# Nanobody swaps against the bacterial endoribonuclease YbeY

Target, YbeY: MKININNLQKKITVKPGKIKELILNILKGEKIKGSGYINICFVEDPLIKKFNAKFLKNDSSTDVLAFDLNDAKIGKVLLADIMISTDTALNNAREFNTRPEDELMLYITHGVLHILGYDDRDKAQKKQMRKKELEYVNR

Starting nanobody, numbered sequentially along the chain: EVQLVESGGGLVQTGDSLRLSCAASGSLDGVFSTAWFRQAPGKQRELVARVAVGDVTNYADFAKVRFTISRDTAKQTVYLQMSSLRPEDTAVYYCAVFRPKKSYWGQGTQVTVSS

Backbone model:
Amino acid sequence: MKININNLQKKITVKPGKIKELILNILKGEKIKGSGYINICFVEDPLIKKFNAKFLKNDSSTDVLAFDLNDAKIGKVLLADIMISTDTALNNAREFNTRPEDELMLYITHGVLHILGYDDRDKAQKKQMRKKELEYVNR
Amino acid sequence: EVQLVESGGGLVQTGDSLRLSCAASGSLDGVFSTAWFRQAPGKQRELVARVAVGDVTNYADFAKVRFTISRDTAKQTVYLQMSSLRPEDTAVYYCAVFRPKKSYWGQGTQVTVSS
């Protein structure tokens, strides 16, 4: 599994080693095996809001754009892009009195769980997603 | 609706270079990633290279040194520059565009590398 971190912002310190460890722990806990490419891209809000209005309507708490690029034509290779707004992380940290770095780890976990098939469209799905997020973020 | 057309394939000799092009027609707004895949006879389609969101490039191990992916946004065109071609690179090469919940594929262009 290849994990690439592309940091296109300077407002929040990004620690690639911790992020890679988090993602690998999620994949292990969800029993994901095999090869793949996961790209995490940190951007400022104007870019992600322009591109993910549909995602914003599905979740009031995050500006995360997750591309599940798995396709029957490519077999069992996990291919994914996750785009995360650091402006949203800063705003939520301020509003909820949390650390911006902790918000980013939560957004990464949320994005990866979406790629793995979790959803958050109804109350039951939101509760399961939150439970899984807390399981991985607290390690 | 997006249509993708690959070009630039052909028969070449070991050690030769080729440049593949993938032109997109139709409306290609918003966020997407683009990639080149290849498929040899009897094998699964495998990633060669991609331009992920945020203009990050990813390469398969076999392509990392010899191939370069690039993108011309104004022309809606993606390129794959291939150098030091080997018989093992013989395959149909496919261009792909990925958006949330939708993928688009070209018809493919044949690359054949003779010894």
């Amino acid at each position: 599994m290849k994990i690439n971190i592309n940091n296109l912002q300077k407002k929040i310190t990004v620690k690639p080693g911790k992020i890679k460890e988090l993602i690998l722990n999620i994949l292990k806990g969800e029993k994901i095996k095999g090869s793949g490419y996961i790209n995490i891209c940190f951007v400022e809000d104007p870019l992600i809001k322009k591109f993910n209005a549909k995602f914003l309507k599905n979740d009031s708490s995050t500006d995360v754009l997750a591309f599940d690029l798995n396709d029957a034509k490519i077999g069992k290779v996990l291919l994914a892009d996750i785009m995360i707004s650091t402006d949203t992380a800063l705003n939520n940290a301020r509003e909820f009195n949390t650390r911006p770095e902790d918000e980013l780890m939560l957004y990464i976990t949320h994005g990866v769980l979406h790629i793995l098939g979790y959803d958050d469209r109804d109350k039951a799905q939101k509760k399961q997603m939150r439970k899984k997020e807390l399981e991985y973020v607290n390690r | 609706e997006v249509q993708l057309v690959e070009s630039g394939g052909g028969l070449v000799q070991t050690g030769d270079s080729l440049r593949l092009s993938c032109a997109a027609s139709g409306s290609l707004d918003g966020v997407f990633s683009t990639a080149w895949f290849r498929q040899a006879p009897g094998k699964q389609r495998e990633l060669v290279a991609r331009v992920a969101v945020g203009d990050v490039t990813n390469y398969a191990d076999f392509a990392k040194v010899r191939f370069t992916i690039s993108r011309d946004t104004a022309k809606q065109t993606v390129y794959l520059q291939m150098s030091s071609l080997r018989p093992e690179d013989t395959a149909v090469y496919y261009c792909a565009v990925f958006r949330p919940k939708k993928s688009y594929w070209g018809q493919g262009t044949q690359v054949t590398v003779s010894s």

All structures and outcomes here came from model predictions, and none was measured.

## Trial 1: P100K and S103D

Swapping P100K and S103D into CDR3 left predicted affinity about the same. Position 100 moved its contact from target F67 to L56, while D103 replaced a hydrogen bond to target D71 with a nearby like charge. Gains elsewhere, including a hydrogen bond from binder N58 to target N39, may have offset the losses. The starting design remained the parent sequence.

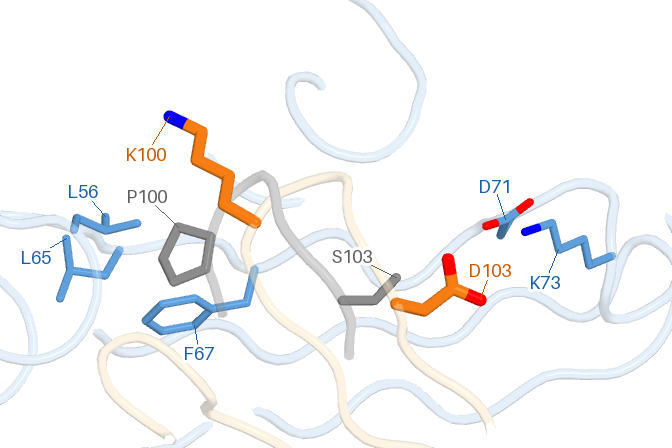
P100K and S103D near target L56, F67 and D71, with old side chains gray, new ones orange and target residues blue. Only one of the repeated predictions is pictured each time, with dashes for its possible hydrogen bonds; the text counts only contacts that most of the models share.

## Trial 2: V53I

V53I, in CDR2, made no appreciable difference in silico. Isoleucine kept valine's backbone hydrogen bond to target N39 and its packing against F67, D81 and M83, and also reached C41. The site apparently had room for an extra carbon but did not reward it, so valine stayed.

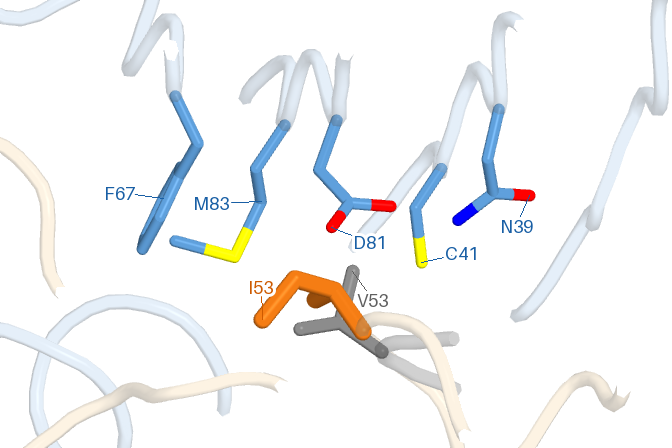
V53I among target N39, C41, F67, D81 and M83.

## Trial 3: V53R and V56H

With V53R and V56H in CDR2, predicted affinity decreased sharply. The model could no longer place the nanobody reliably. V53 had occupied a largely nonpolar patch, plausibly a poor home for a long, charged arginine, and V56 had rested against target N4 and N6. Either swap could have been responsible, and both were discarded.

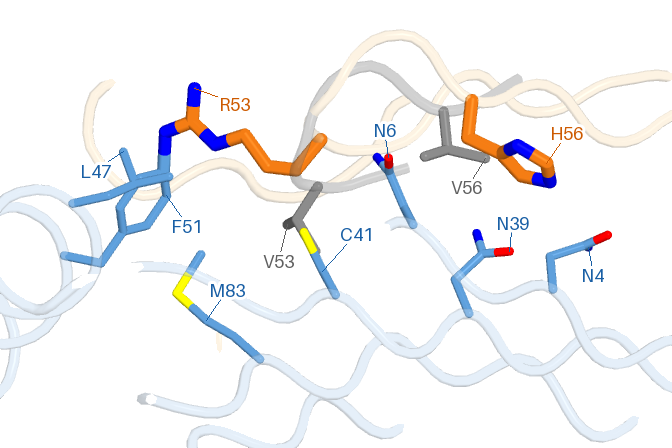
V53R and V56H near target N4, N6, N39 and M83.

## Trial 4: S33Y and V53P

S33Y in CDR1, paired with V53P, was far less likely to bind, by the model. No dependable complex emerged. Tyrosine added a large ring where a small serine had hydrogen-bonded to target D81. Proline has no backbone NH and may have disturbed position 53's bond to target N39. The two effects could not be separated, and neither swap was kept.

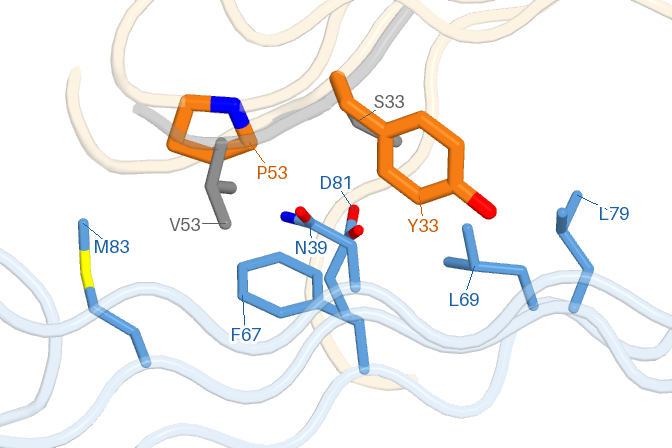
S33Y and V53P near target N39, F67, D81 and M83, with the variant laid onto the earlier design's pose.

## Trial 5: S33D and R99I

Predicted affinity held steady with S33D and the CDR3 swap R99I. D33 lay against target L69 but put a negative charge beside D81, where serine had made a hydrogen bond. I99 met target F55, whereas arginine had only grazed F67. New hydrophobic contact may have balanced the repulsion. The parent sequence was retained.

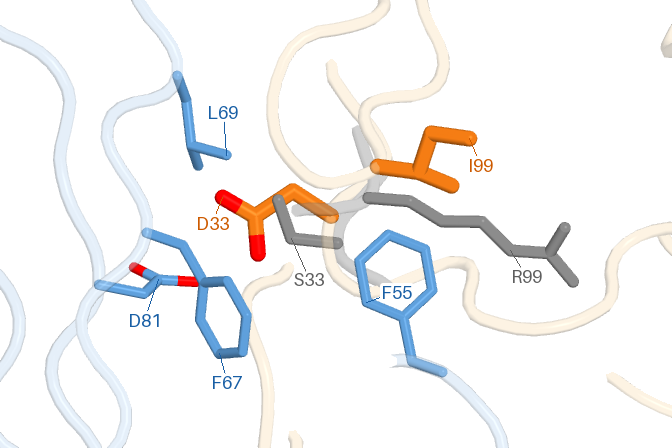
S33D and R99I beside target F55, F67, L69 and D81.

## Trial 6: V31A

The CDR1 swap V31A performed on a par with the parent sequence in silico. Valine had leaned on target F51 and F67, while alanine only brushed F55. Binder F32 picked up contact with F55, suggesting that the loop could compensate. V31 stayed.

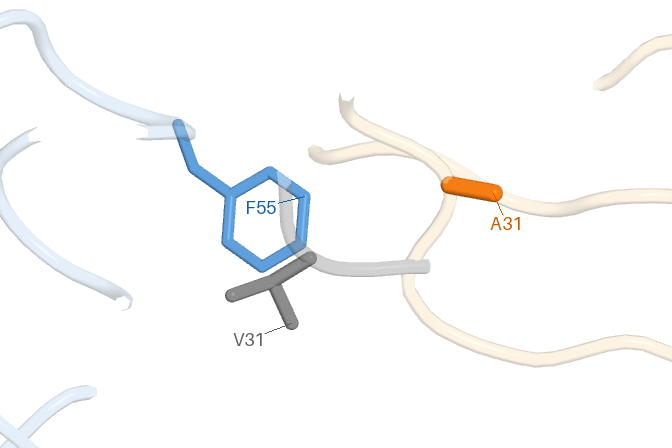
V31A beside target F55, with the old binder laid onto the new pose.

## Trial 7: F32I

F32I, also in CDR1, increased predicted affinity. Phenylalanine had scarcely reached target F67, but isoleucine nestled against F51, F67, L69 and D81. Binder V31 gave up its contacts with F51 and F67, and V53 gained a backbone hydrogen bond to target D81. The compact, branched side chain probably fitted this hydrophobic patch better than a rigid ring. This variant became the parent sequence.

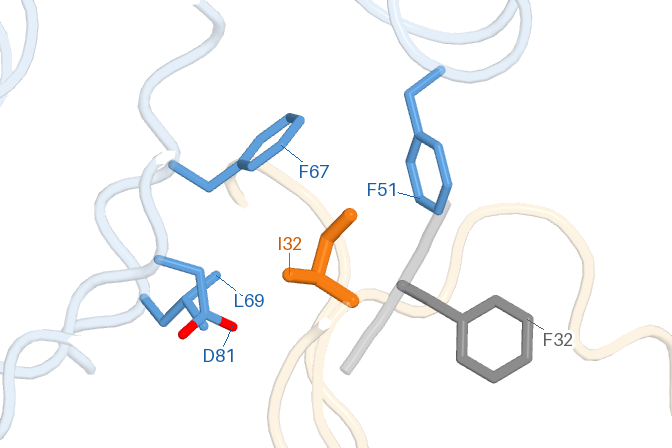
F32I among target F51, F67, L69 and D81.

## Trial 8: R50K and N58Y

Together, the CDR2 swaps R50K and N58Y underperformed in silico. Lysine preserved the salt bridge to target D81 but lost arginine's packing on L79, and binder I32 lost touch with target L69. Y58 kept asparagine's contact with target N4 and added Y37. Charge alone may not have replaced arginine's broad, flat tip, although the tyrosine could also have contributed. Both were dropped.

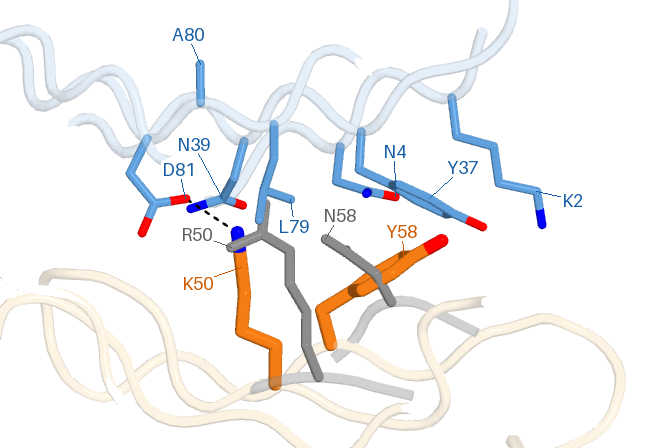
R50K and N58Y near target N4, Y37, L79 and D81.

## Trial 9: R50G

R50G was predicted to diminish binding greatly. Glycine removed the side chain that had paired with target D81 and lain against L79, and the model found no convincing arrangement of the two proteins. This pointed to R50 as an anchor, and it was retained.

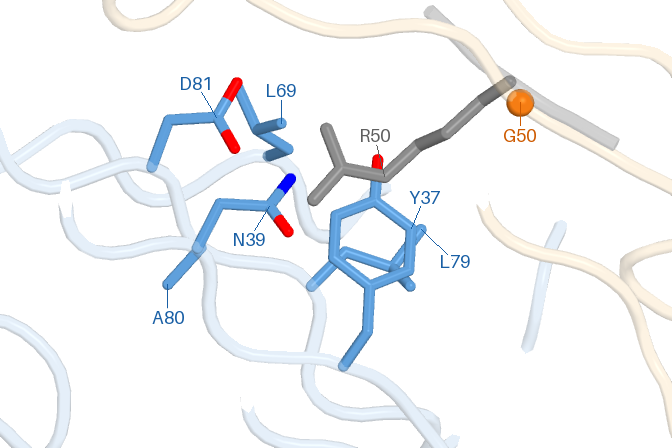
R50G near target L79, A80 and D81.

## Trial 10: V53I

On the parent sequence carrying I32, V53I left predicted affinity essentially unchanged. Isoleucine added packing against target F51 and F67 and kept the backbone hydrogen bond to D81, but lost the one to N39. The trade appeared even, and valine remained.

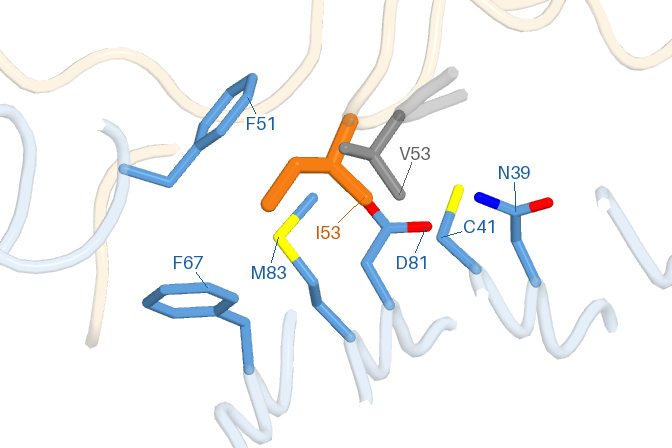
V53I among target N39, F51, F67, D81 and M83.

## Trial 11: R50S

Predicted affinity was much lower with R50S. The short, neutral serine made no lasting contact with the target, forfeiting both the D81 salt bridge and the L79 packing. Binder I32 also lost target L69, and V53 lost its hold on D81, suggesting that arginine helped seat its neighbors. The swap was rejected.

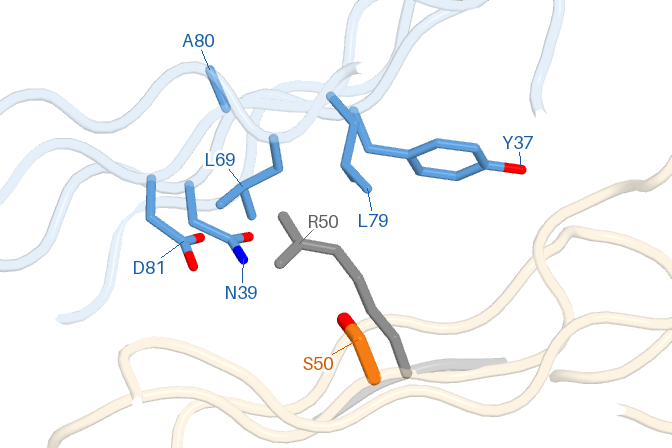
R50S near target L69, L79 and D81.

## Trial 12: V56G

The CDR2 swap V56G outperformed the parent sequence in silico. Valine had rested on target N6, whereas glycine only skimmed N4, N6 and N39, and binder N58 gained contact with target Y37. These contacts did not fully explain the result. Glycine's flexibility may have let the loop settle against the target's polar strands. V56G was carried forward.

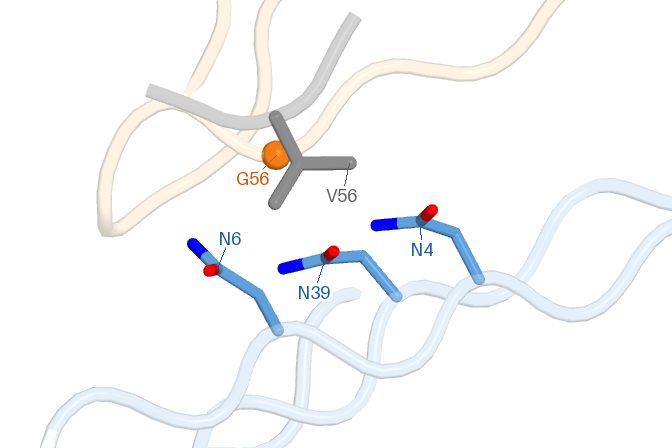
V56G beside target N4, N6 and N39.

## Trial 13: V53I

With I32 and G56 in place, V53I was about as likely to bind as the parent sequence, by the model. Both backbone hydrogen bonds, to target N39 and D81, survived, and packing extended to C41 and F67. Again the extra contact brought no evident benefit, so the swap was not adopted.

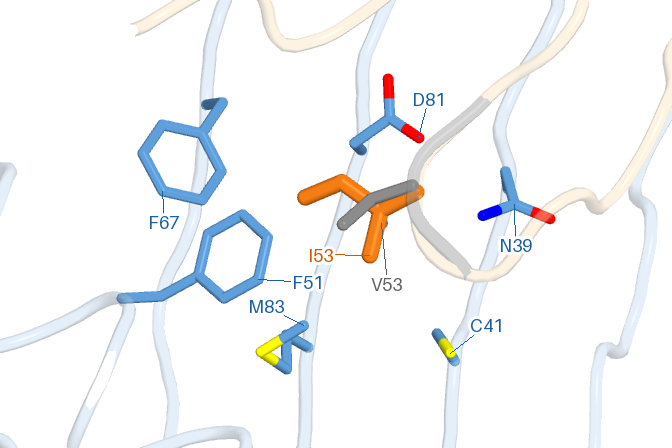
V53I among target N39, C41, F51, F67, D81 and M83.

## Trial 14: D29Y

Predicted affinity hardly moved with D29Y in CDR1. Aspartate had formed a salt bridge with target K54, and tyrosine lay against that lysine instead. The two interactions seemed interchangeable here, and D29 stayed.

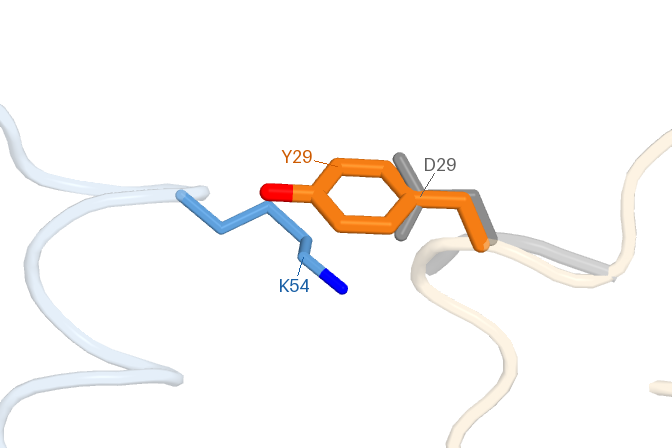
D29Y beside target K54.

## Trial 15: N58K

N58K caused a large decrease in predicted affinity. Asparagine had sat against target Y37, but with lysine the model could not settle on a complex. A longer, positive side chain may have been hard to accommodate near target K2, though without a reliable structure this remained a guess. N58 was kept.

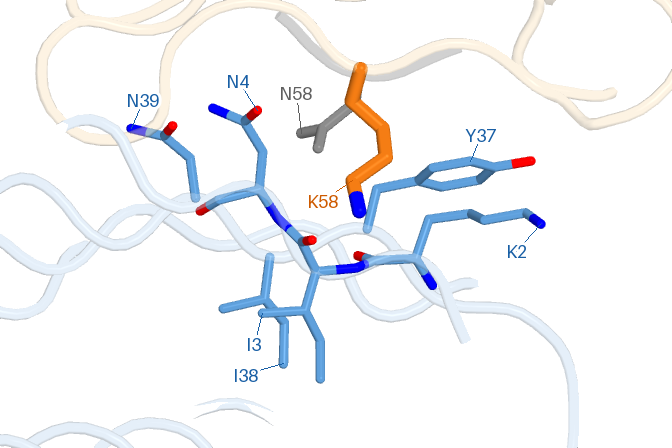
N58K near target K2, N4, Y37 and N39, with the variant laid onto the earlier design's pose.

## Trial 16: A52S and R99G

Combining A52S in CDR2 with R99G in CDR3 was predicted to boost binding. Alanine had touched target N39, while serine's hydroxyl hydrogen-bonded to D81. Position 99 only grazed target L69, before and after. Binder R50 gained a hydrogen bond to the backbone of target Y37, and V53 added a backbone bond to N6 and contact with C41. The richer polar network offered a plausible explanation, but neither swap was tested alone. Both were kept.

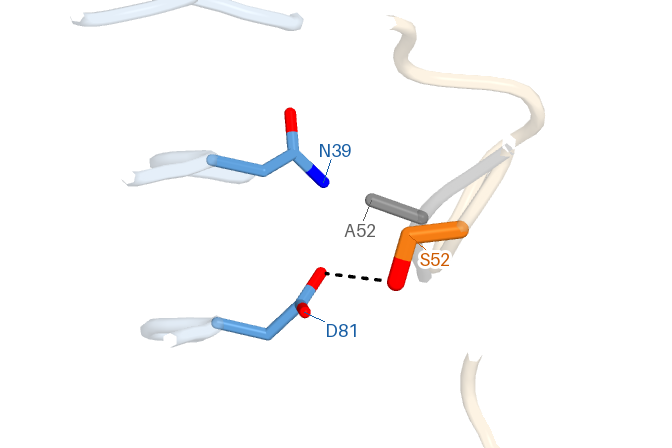
A52S beside target N39 and D81.

## The resulting design

The best design carried F32I, A52S, V56G and R99G. Its predicted affinity was far higher than the starting nanobody's, and its interface was modelled with confidence.

Final sequence: EVQLVESGGGLVQTGDSLRLSCAASGSLDGVISTAWFRQAPGKQRELVARVSVGDGTNYADFAKVRFTISRDTAKQTVYLQMSSLRPEDTAVYYCAVFGPKKSYWGQGTQVTVSS

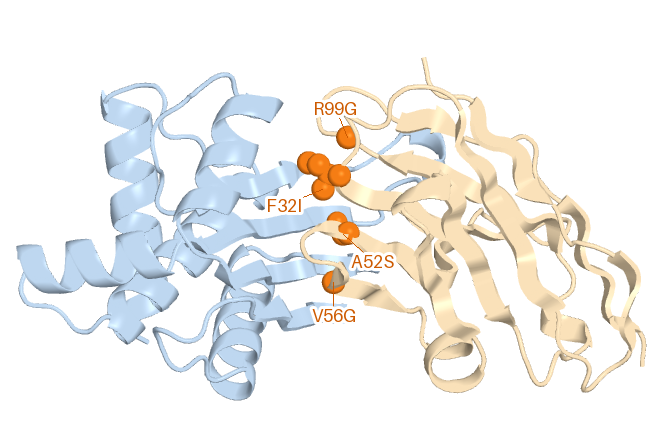
The final complex, with the target pale blue, the binder pale orange and side chains that differ from the start as orange spheres.

## What YbeY wants from a binder

The predictions favored an interface centered on target D81, with binder R50 supplying a salt bridge and S52 a hydrogen bond. Around it, they favored branched hydrophobic side chains: isoleucine at binder position 32 against target F55, F67 and L69, and valine or isoleucine at 53 against C41, F51 and M83. The CDR2 backbone bonded to target N6 and N39, with glycine preferred over valine at 56 and asparagine retained at 58.

Binder F37, L47, F98 and W105 covered target Y37 and the stretch from L69 to L79, and D61 paired with target K2, though none of these was varied. Binder positions 29 and 31 tolerated the swaps tried.

The predictions argued most clearly against glycine or serine at 50 and lysine at 58. Arginine or proline at 53, tyrosine at 33, histidine at 56, lysine at 50 and tyrosine at 58 were also suspect, but each was tested only as part of a pair.